Q: Which surface of the target does this minibinder cover? The target is competence protein TfoX from Paenibacillaceae: MLMKKTMGLKNIGAKTEPWLREVGVNGYNDLNRIGSVETYRRLKSMYPDKINLLALYALEAALWNIHWLELAPDVKEQLKHEAQAALANTHNSPD

The starting binder is: SPKIESIIEMLEFVLERIPSPETKKEYKDILEEAKKAMESPENKENVEELYNIGSERGMDPPSDETIEKLISVMRKMVKKWREN

Co-folded model of the target and the binder:
Amino acid sequence: MLMKKTMGLKNIGAKTEPWLREVGVNGYNDLNRIGSVETYRRLKSMYPDKINLLALYALEAALWNIHWLELAPDVKEQLKHEAQAALANTHNSPD
Amino acid sequence: SPKIESIIEMLEFVLERIPSPETKKEYKDILEEAKKAMESPENKENVEELYNIGSERGMDPPSDETIEKLISVMRKMVKKWREN
């Protein structure tokens, strides 16, 4: 019996879907509201050894309903820049 | 080419996730040679096969089967390139 992806998001597989739920993403609307960069930041914070830039590209491509290999180079470069800034500002401090 | 650049990026993401140091070195060594072979016209079909394997990938980690298939295709590419 094959497990159906409940999120229906391209680039997101059964092994990583639970991680997205943990950071508040249960589907397209959540991902669109939170954004690919913030979602990536949360995932990287929780699973630093398992999350690399592929995750960032996969999340953005999911918003566009394309495979991450189809992202334009300038989009990937902008995402990388934004993610670097987001990670640099990340703390475990409560606010 | 943009397609080849994307394939190389995909192959390097896989490299990062290879747990066995021995397999990681084998993969890295063949990847460096495969980069040279990718521009060769006789490898057009092998380049397309790498792209198709990559297009099936998402955030999930690469399986051992995927890693071995990528190594196999890269080895075929290098062999073809050296023979021409």

A: It covers a stretch of target helices and loops, including hydrophobic Leu53, Leu54, Tyr57 and Trp68 and the segment from Asn11 to Thr16. All structures and effects on binding here are computed, not measured. Each substitution goes into the best binder so far, the parent sequence.

Q: Binder Glu56, in helix 3, only grazes target His67. Is binding preserved in the glutamate 56 to glutamine variant?

A: Yes, predicted binding is essentially preserved. Glutamine makes no lasting contact, and binder Met59 loses target Ile12. The charge here seems dispensable.

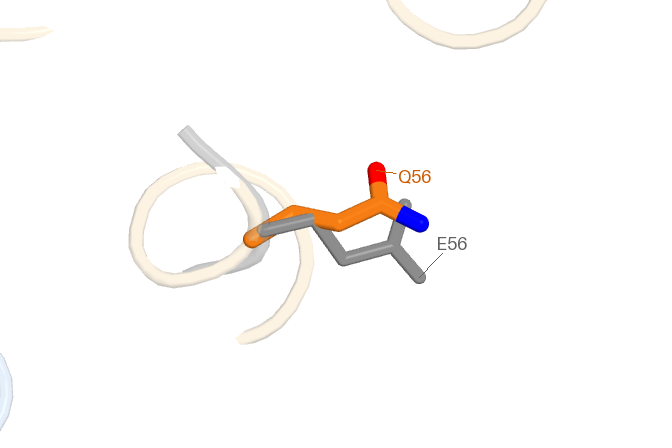
Glutamate 56 to glutamine, old side chain gray and new orange, with no target residue (otherwise blue) near enough to draw. Only one of the repeated predictions is pictured each time, with dashes for its possible hydrogen bonds; some don't hold up in repeat predictions, and the text doesn't count them.

Q: Binder Gly54, also in helix 3, brushes target His67, Trp68 and Leu69. Judge glycine 54 to serine: does binding drop?

A: Yes, it is predicted to drop. Serine brushes the same residues, so the contacts don't explain why.

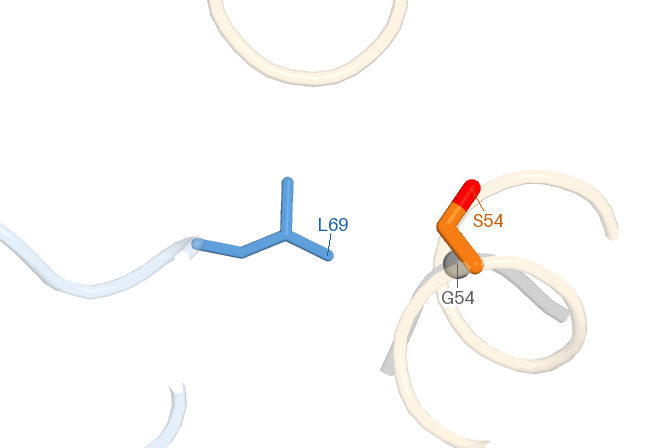
Glycine 54 to serine, beside target Leu69.

Q: The binder's loop residue Pro61 rests against target Lys15. Tell me plainly whether proline 61 to glutamate helps or harms.

A: It harms predicted binding greatly. The variant cannot be placed reliably on the target, although glutamate might seem a natural partner for lysine.

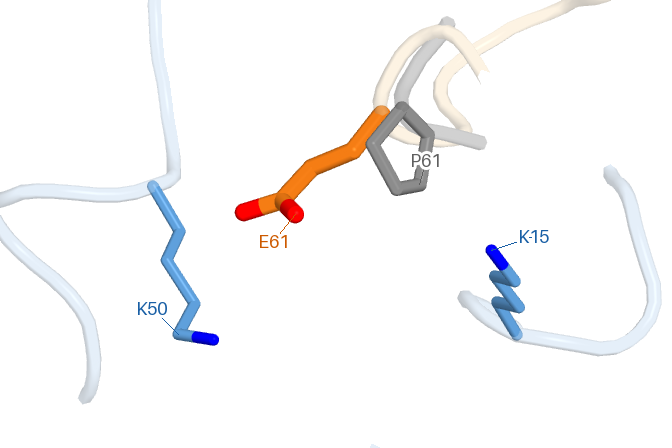
Proline 61 to glutamate, with target Lys15 and Lys50.

Q: In that loop, Met59 shares a backbone hydrogen bond with target Asn11 and nestles among Ile12, Thr16, Ala55, Ala58 and Leu59. Does methionine 59 to isoleucine preserve binding?

A: No, modelled binding is reduced. Isoleucine keeps the backbone bond but trades target Leu59 for Leu54, while binder Phe13 loses target Trp68. The pocket probably suits methionine's longer, flexible chain.

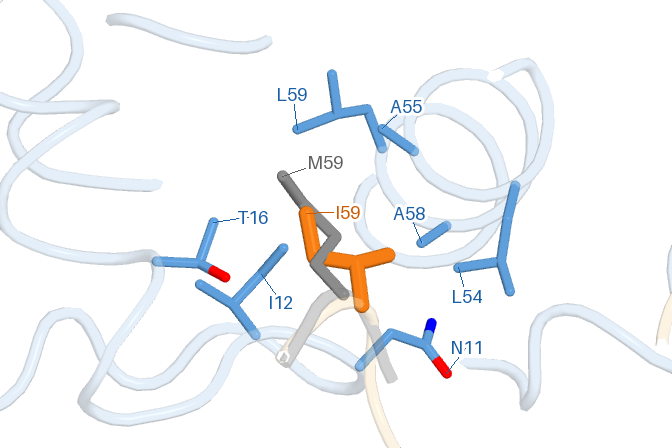
Methionine 59 to isoleucine, among target Asn11, Ile12, Thr16, Leu54, Ala55, Ala58 and Leu59.

Q: Back at binder Pro61, against target Lys15, does binding drop with proline 61 to serine?

A: Yes, the predicted drop is steep, again with no dependable binding arrangement. Since charged and neutral replacements both fail, proline's ring probably holds the loop in shape.

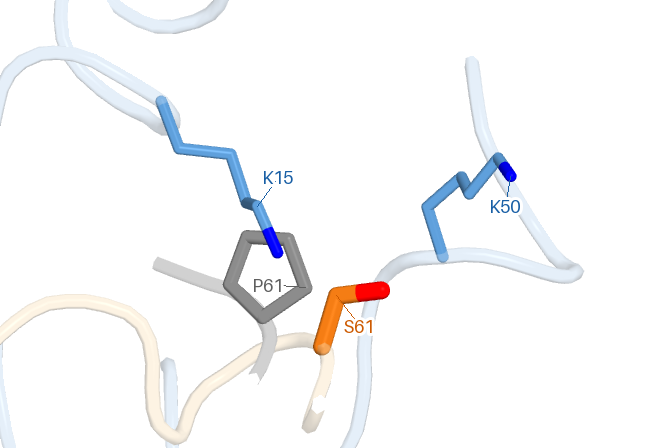
Proline 61 to serine, with target Lys15 and Lys50.

Q: Binder Phe13, in helix 1, lies against target Asn52, Leu53, Leu54, Tyr57 and Trp68. Does phenylalanine 13 to leucine help or harm?

A: It helps in the predictions, and this variant becomes the parent sequence. Leucine gives up target Trp68, keeps the other contacts and adds a hydrogen bond from its backbone to Asn52. A smaller hydrophobic side chain apparently suffices for this patch.

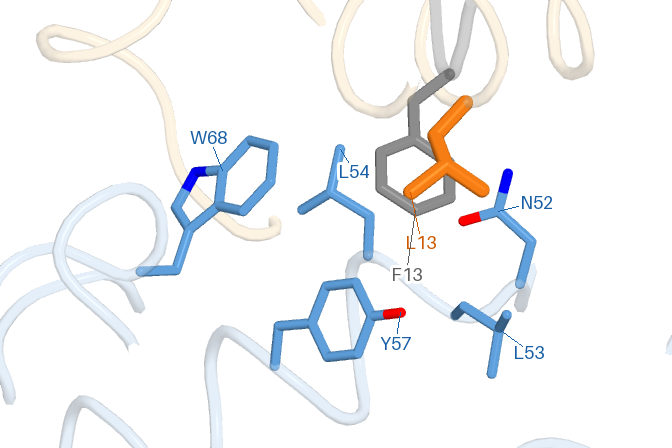
Phenylalanine 13 to leucine, against target Asn52, Leu53, Leu54, Tyr57 and Trp68.

Q: Binder Glu9, in helix 1, now touches and hydrogen-bonds to target Tyr57, besides forming a salt bridge with Lys76. Is binding preserved with glutamate 9 to isoleucine?

A: Yes, essentially preserved as modelled, so the parent sequence stays. Isoleucine leans on target Lys76. Binder Pro2 and Glu5 reach target Pro73, and binder Leu13 reaches target Trp68, though binder Asp60 loses its bond to target Ala14. The added packing may offset the lost polar interactions.

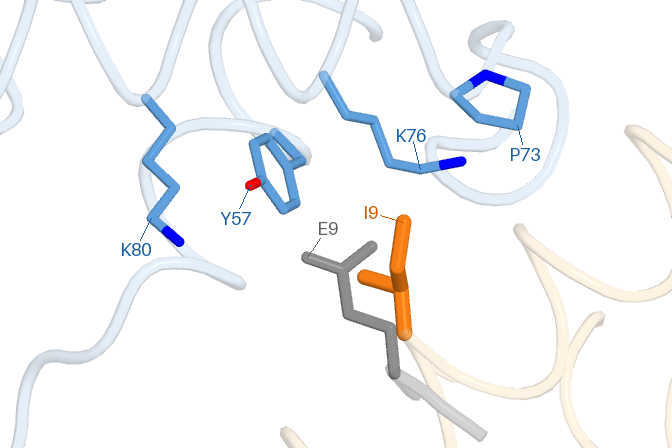
Glutamate 9 to isoleucine, with target Tyr57, Pro73, Lys76 and Lys80.

Q: Further along helix 1, Glu16 hydrogen-bonds to target Asn52. Judge glutamate 16 to arginine: does binding drop?

A: Yes, computed binding drops sharply. Arginine leaves Asn52 for a salt bridge with the target's terminal Asp95. A possibly mobile chain end seems a poor substitute for that hydrogen bond.

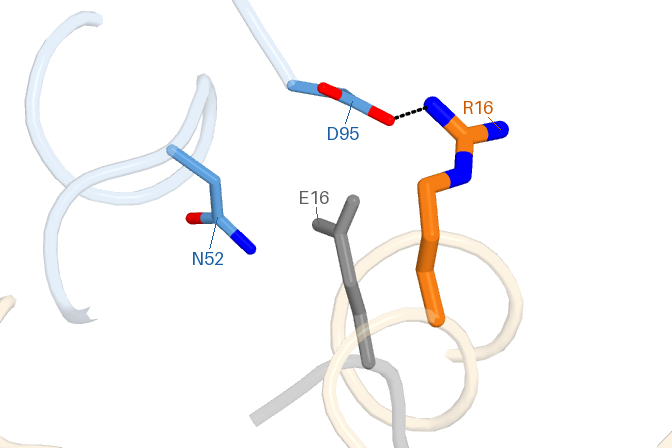
Glutamate 16 to arginine, with target Asn52 and Asp95.

Q: Next door, binder Arg17 bonds to the backbone of target Lys50 and touches Asn52. Tell me whether arginine 17 to tryptophan helps or harms.

A: Neither, really, in the predictions, and arginine stays. Tryptophan lies against target Asp49 and Lys50, perhaps making up in packing what it loses in hydrogen bonding.

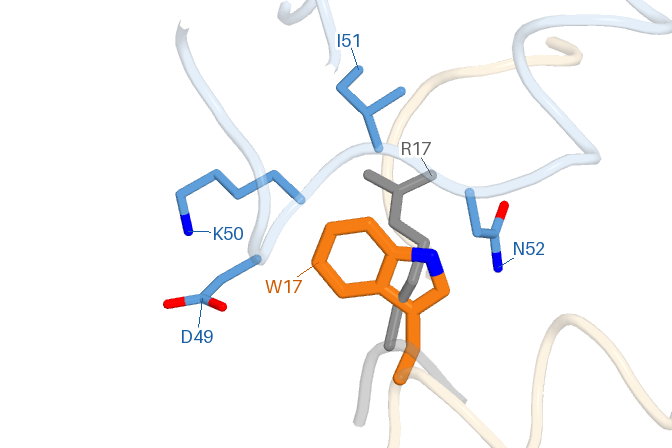
Arginine 17 to tryptophan, beside target Asp49, Lys50, Ile51 and Asn52.

Q: Binder Leu13 contacts target Asn52, Leu53, Leu54 and Tyr57. Is binding preserved in the leucine 13 to glutamine variant?

A: No, predicted binding is greatly reduced. Glutamine adds a hydrogen bond to target Asn52 but loses Tyr57. Binder Glu16 and Asp60 also lose their bonds to target Asn52 and Ala14, respectively. The amide probably sits badly on this hydrophobic patch and may compete with Glu16.

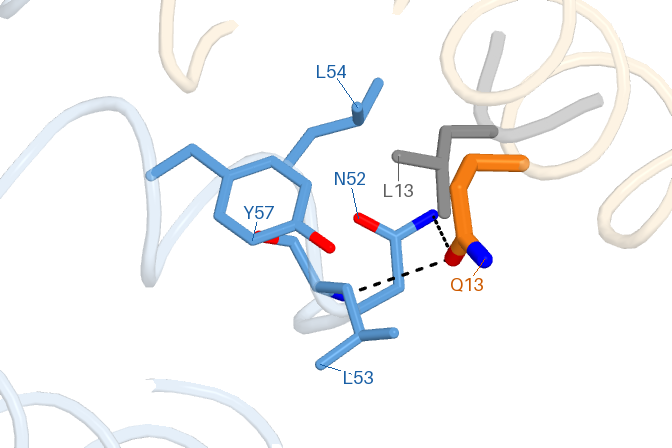
Leucine 13 to glutamine, against target Asn52, Leu53, Leu54 and Tyr57.

Q: Take binder Glu9 again, which engages target Tyr57 and Lys76. Does binding drop with glutamate 9 to alanine?

A: Yes, it is expected to drop. Alanine holds no stable contact. As with isoleucine, binder Leu13 gains target Trp68 and binder Asp60 loses target Ala14. Since isoleucine is tolerated, reaching the target seems to matter more than charge.

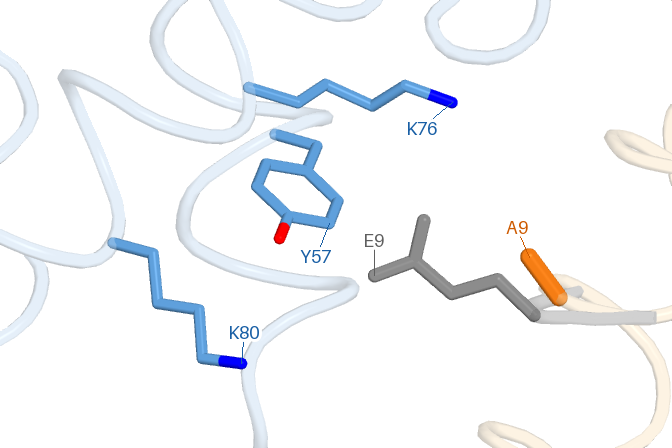
Glutamate 9 to alanine, with target Tyr57, Lys76 and Lys80.

Q: Binder Arg17 still meets target Asn52 and the Lys50 backbone. Does arginine 17 to leucine help or harm?

A: It helps predicted binding greatly, and joins Leu13 in the parent sequence. Leucine fits against target Lys50 and Asn52, and binder Pro61 gains contact with target Trp19 and Lys50. A compact hydrophobic side chain may let the binder's helix and loop settle together around this target loop, as bulkier tryptophan apparently does not.

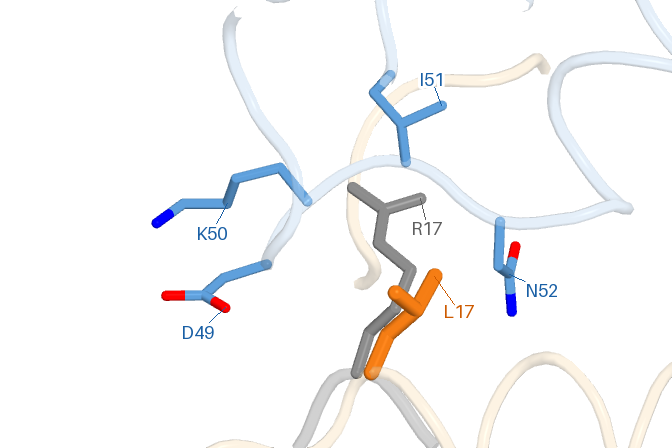
Arginine 17 to leucine, beside target Asp49, Lys50, Ile51 and Asn52.

Q: Binder Glu56 now has no consistent target partner. Is binding preserved with glutamate 56 to tryptophan?

A: No, modelled binding is reduced. Tryptophan only skims target His67, while binder Arg57 and Asp60 lose hydrogen bonds to target Trp68 and Ala14, respectively. Glutamine is tolerated here, so bulk may be what disturbs the adjoining loop.

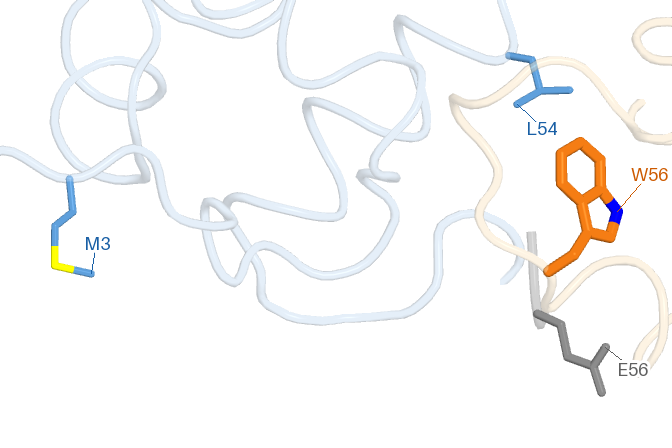
Glutamate 56 to tryptophan, with target Met3 and Leu54.

Q: The binder's loop residue Asp60 touches target Gly13 and Lys15, and hydrogen-bonds to the backbone of Ala14, Lys15 and Thr16 and to the Thr16 side chain. Judge aspartate 60 to tyrosine: does binding drop?

A: Yes, predicted binding falls a long way. The binder shifts, and tyrosine reaches target Ile51, Leu54 and Ala55 and bonds to the backbone of Lys50 and Asn52. Its own backbone bonds to target Gly13 and Thr16, but binder Met59 loses target Asn11 and Ile12. Aspartate probably caps the exposed amide groups at the start of a target helix, a job for a small carboxylate.

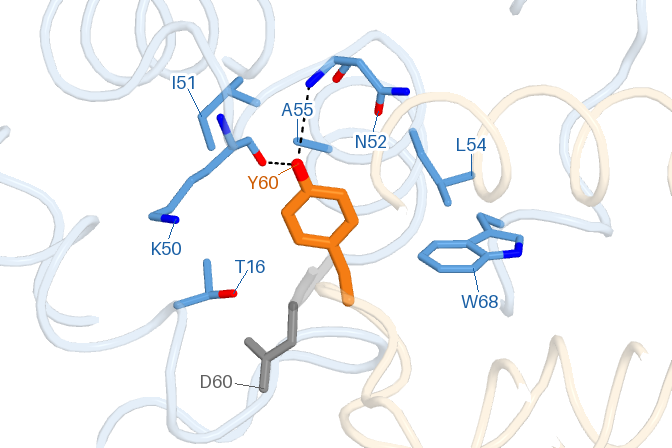
Aspartate 60 to tyrosine, with target Thr16, Lys50, Ile51, Asn52, Leu54, Ala55 and Trp68.

Q: Binder Leu17 sits against target Lys50 and Asn52. Tell me plainly whether leucine 17 to glutamine helps or harms.

A: It harms computed binding. Glutamine bonds to the backbone of target Lys50, as arginine does. Binder Leu13 gains packing against target Asn52, but binder Pro61 loses target Lys50. Snug nonpolar contact seems worth more here than that hydrogen bond.

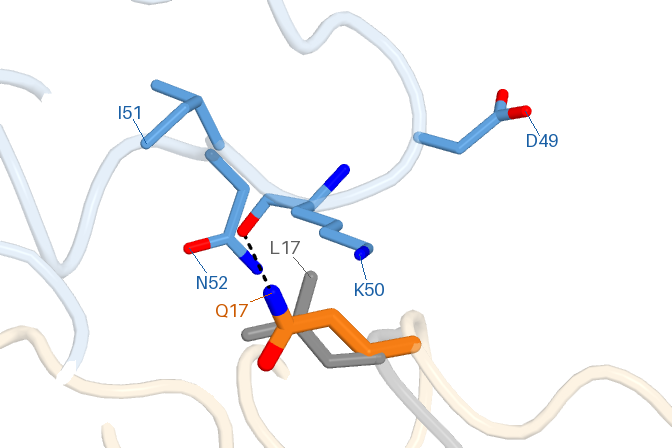
Leucine 17 to glutamine, beside target Asp49, Lys50, Ile51 and Asn52.

Q: Binder Leu13 bonds through its backbone to target Asn52 and touches Leu53, Leu54 and Tyr57. Is binding preserved on reverting leucine 13 to phenylalanine?

A: Yes, essentially preserved in the predictions, and leucine stays. Phenylalanine adds packing against target Asn52 and Trp68, but binder Glu9 loses target Tyr57 and binder Arg57 loses its bond to target Trp68. Leucine's earlier advantage may depend on its surroundings, since it is no longer evident alongside binder Leu17.

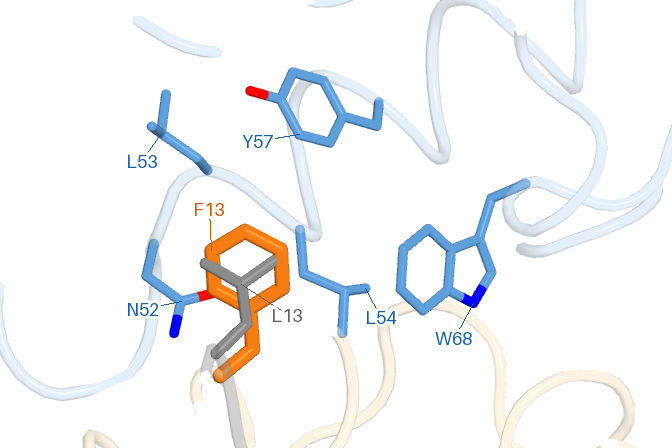
Leucine 13 to phenylalanine, against target Asn52, Leu53, Leu54, Tyr57 and Trp68.

Q: Which design comes out best?

A: The one carrying phenylalanine 13 to leucine and arginine 17 to leucine. It is predicted to bind far better than the starting binder, with a confidently modelled interface. Its sequence is: SPKIESIIEMLELVLELIPSPETKKEYKDILEEAKKAMESPENKENVEELYNIGSERGMDPPSDETIEKLISVMRKMVKKWREN

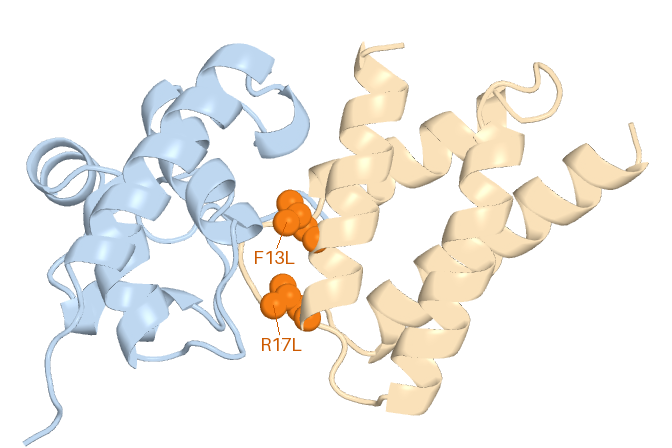
The final complex, target pale blue and binder pale orange, with the substituted Leu13 and Leu17 side chains as orange spheres.

Q: What does this target want from a binder?

A: On the binder's helix 1, the predictions favor leucine at 17, against target Lys50 and Asn52, and leucine or phenylalanine at 13, over target Leu53, Leu54 and Tyr57. They also favor glutamate at 16 to bond with target Asn52, and a side chain at 9 long enough to reach target Lys76. In the binder's loop, they favor methionine at 59 to fill its pocket, aspartate at 60 to meet the target backbone, and proline at 61, probably for shape.

They disfavor glutamine at 13 or 17, arginine at 16, alanine at 9, serine at 54, tryptophan at 56 and every replacement tried at 59 to 61. A new hydrogen bond or salt bridge brings no predicted gain here when it displaces a better-suited contact.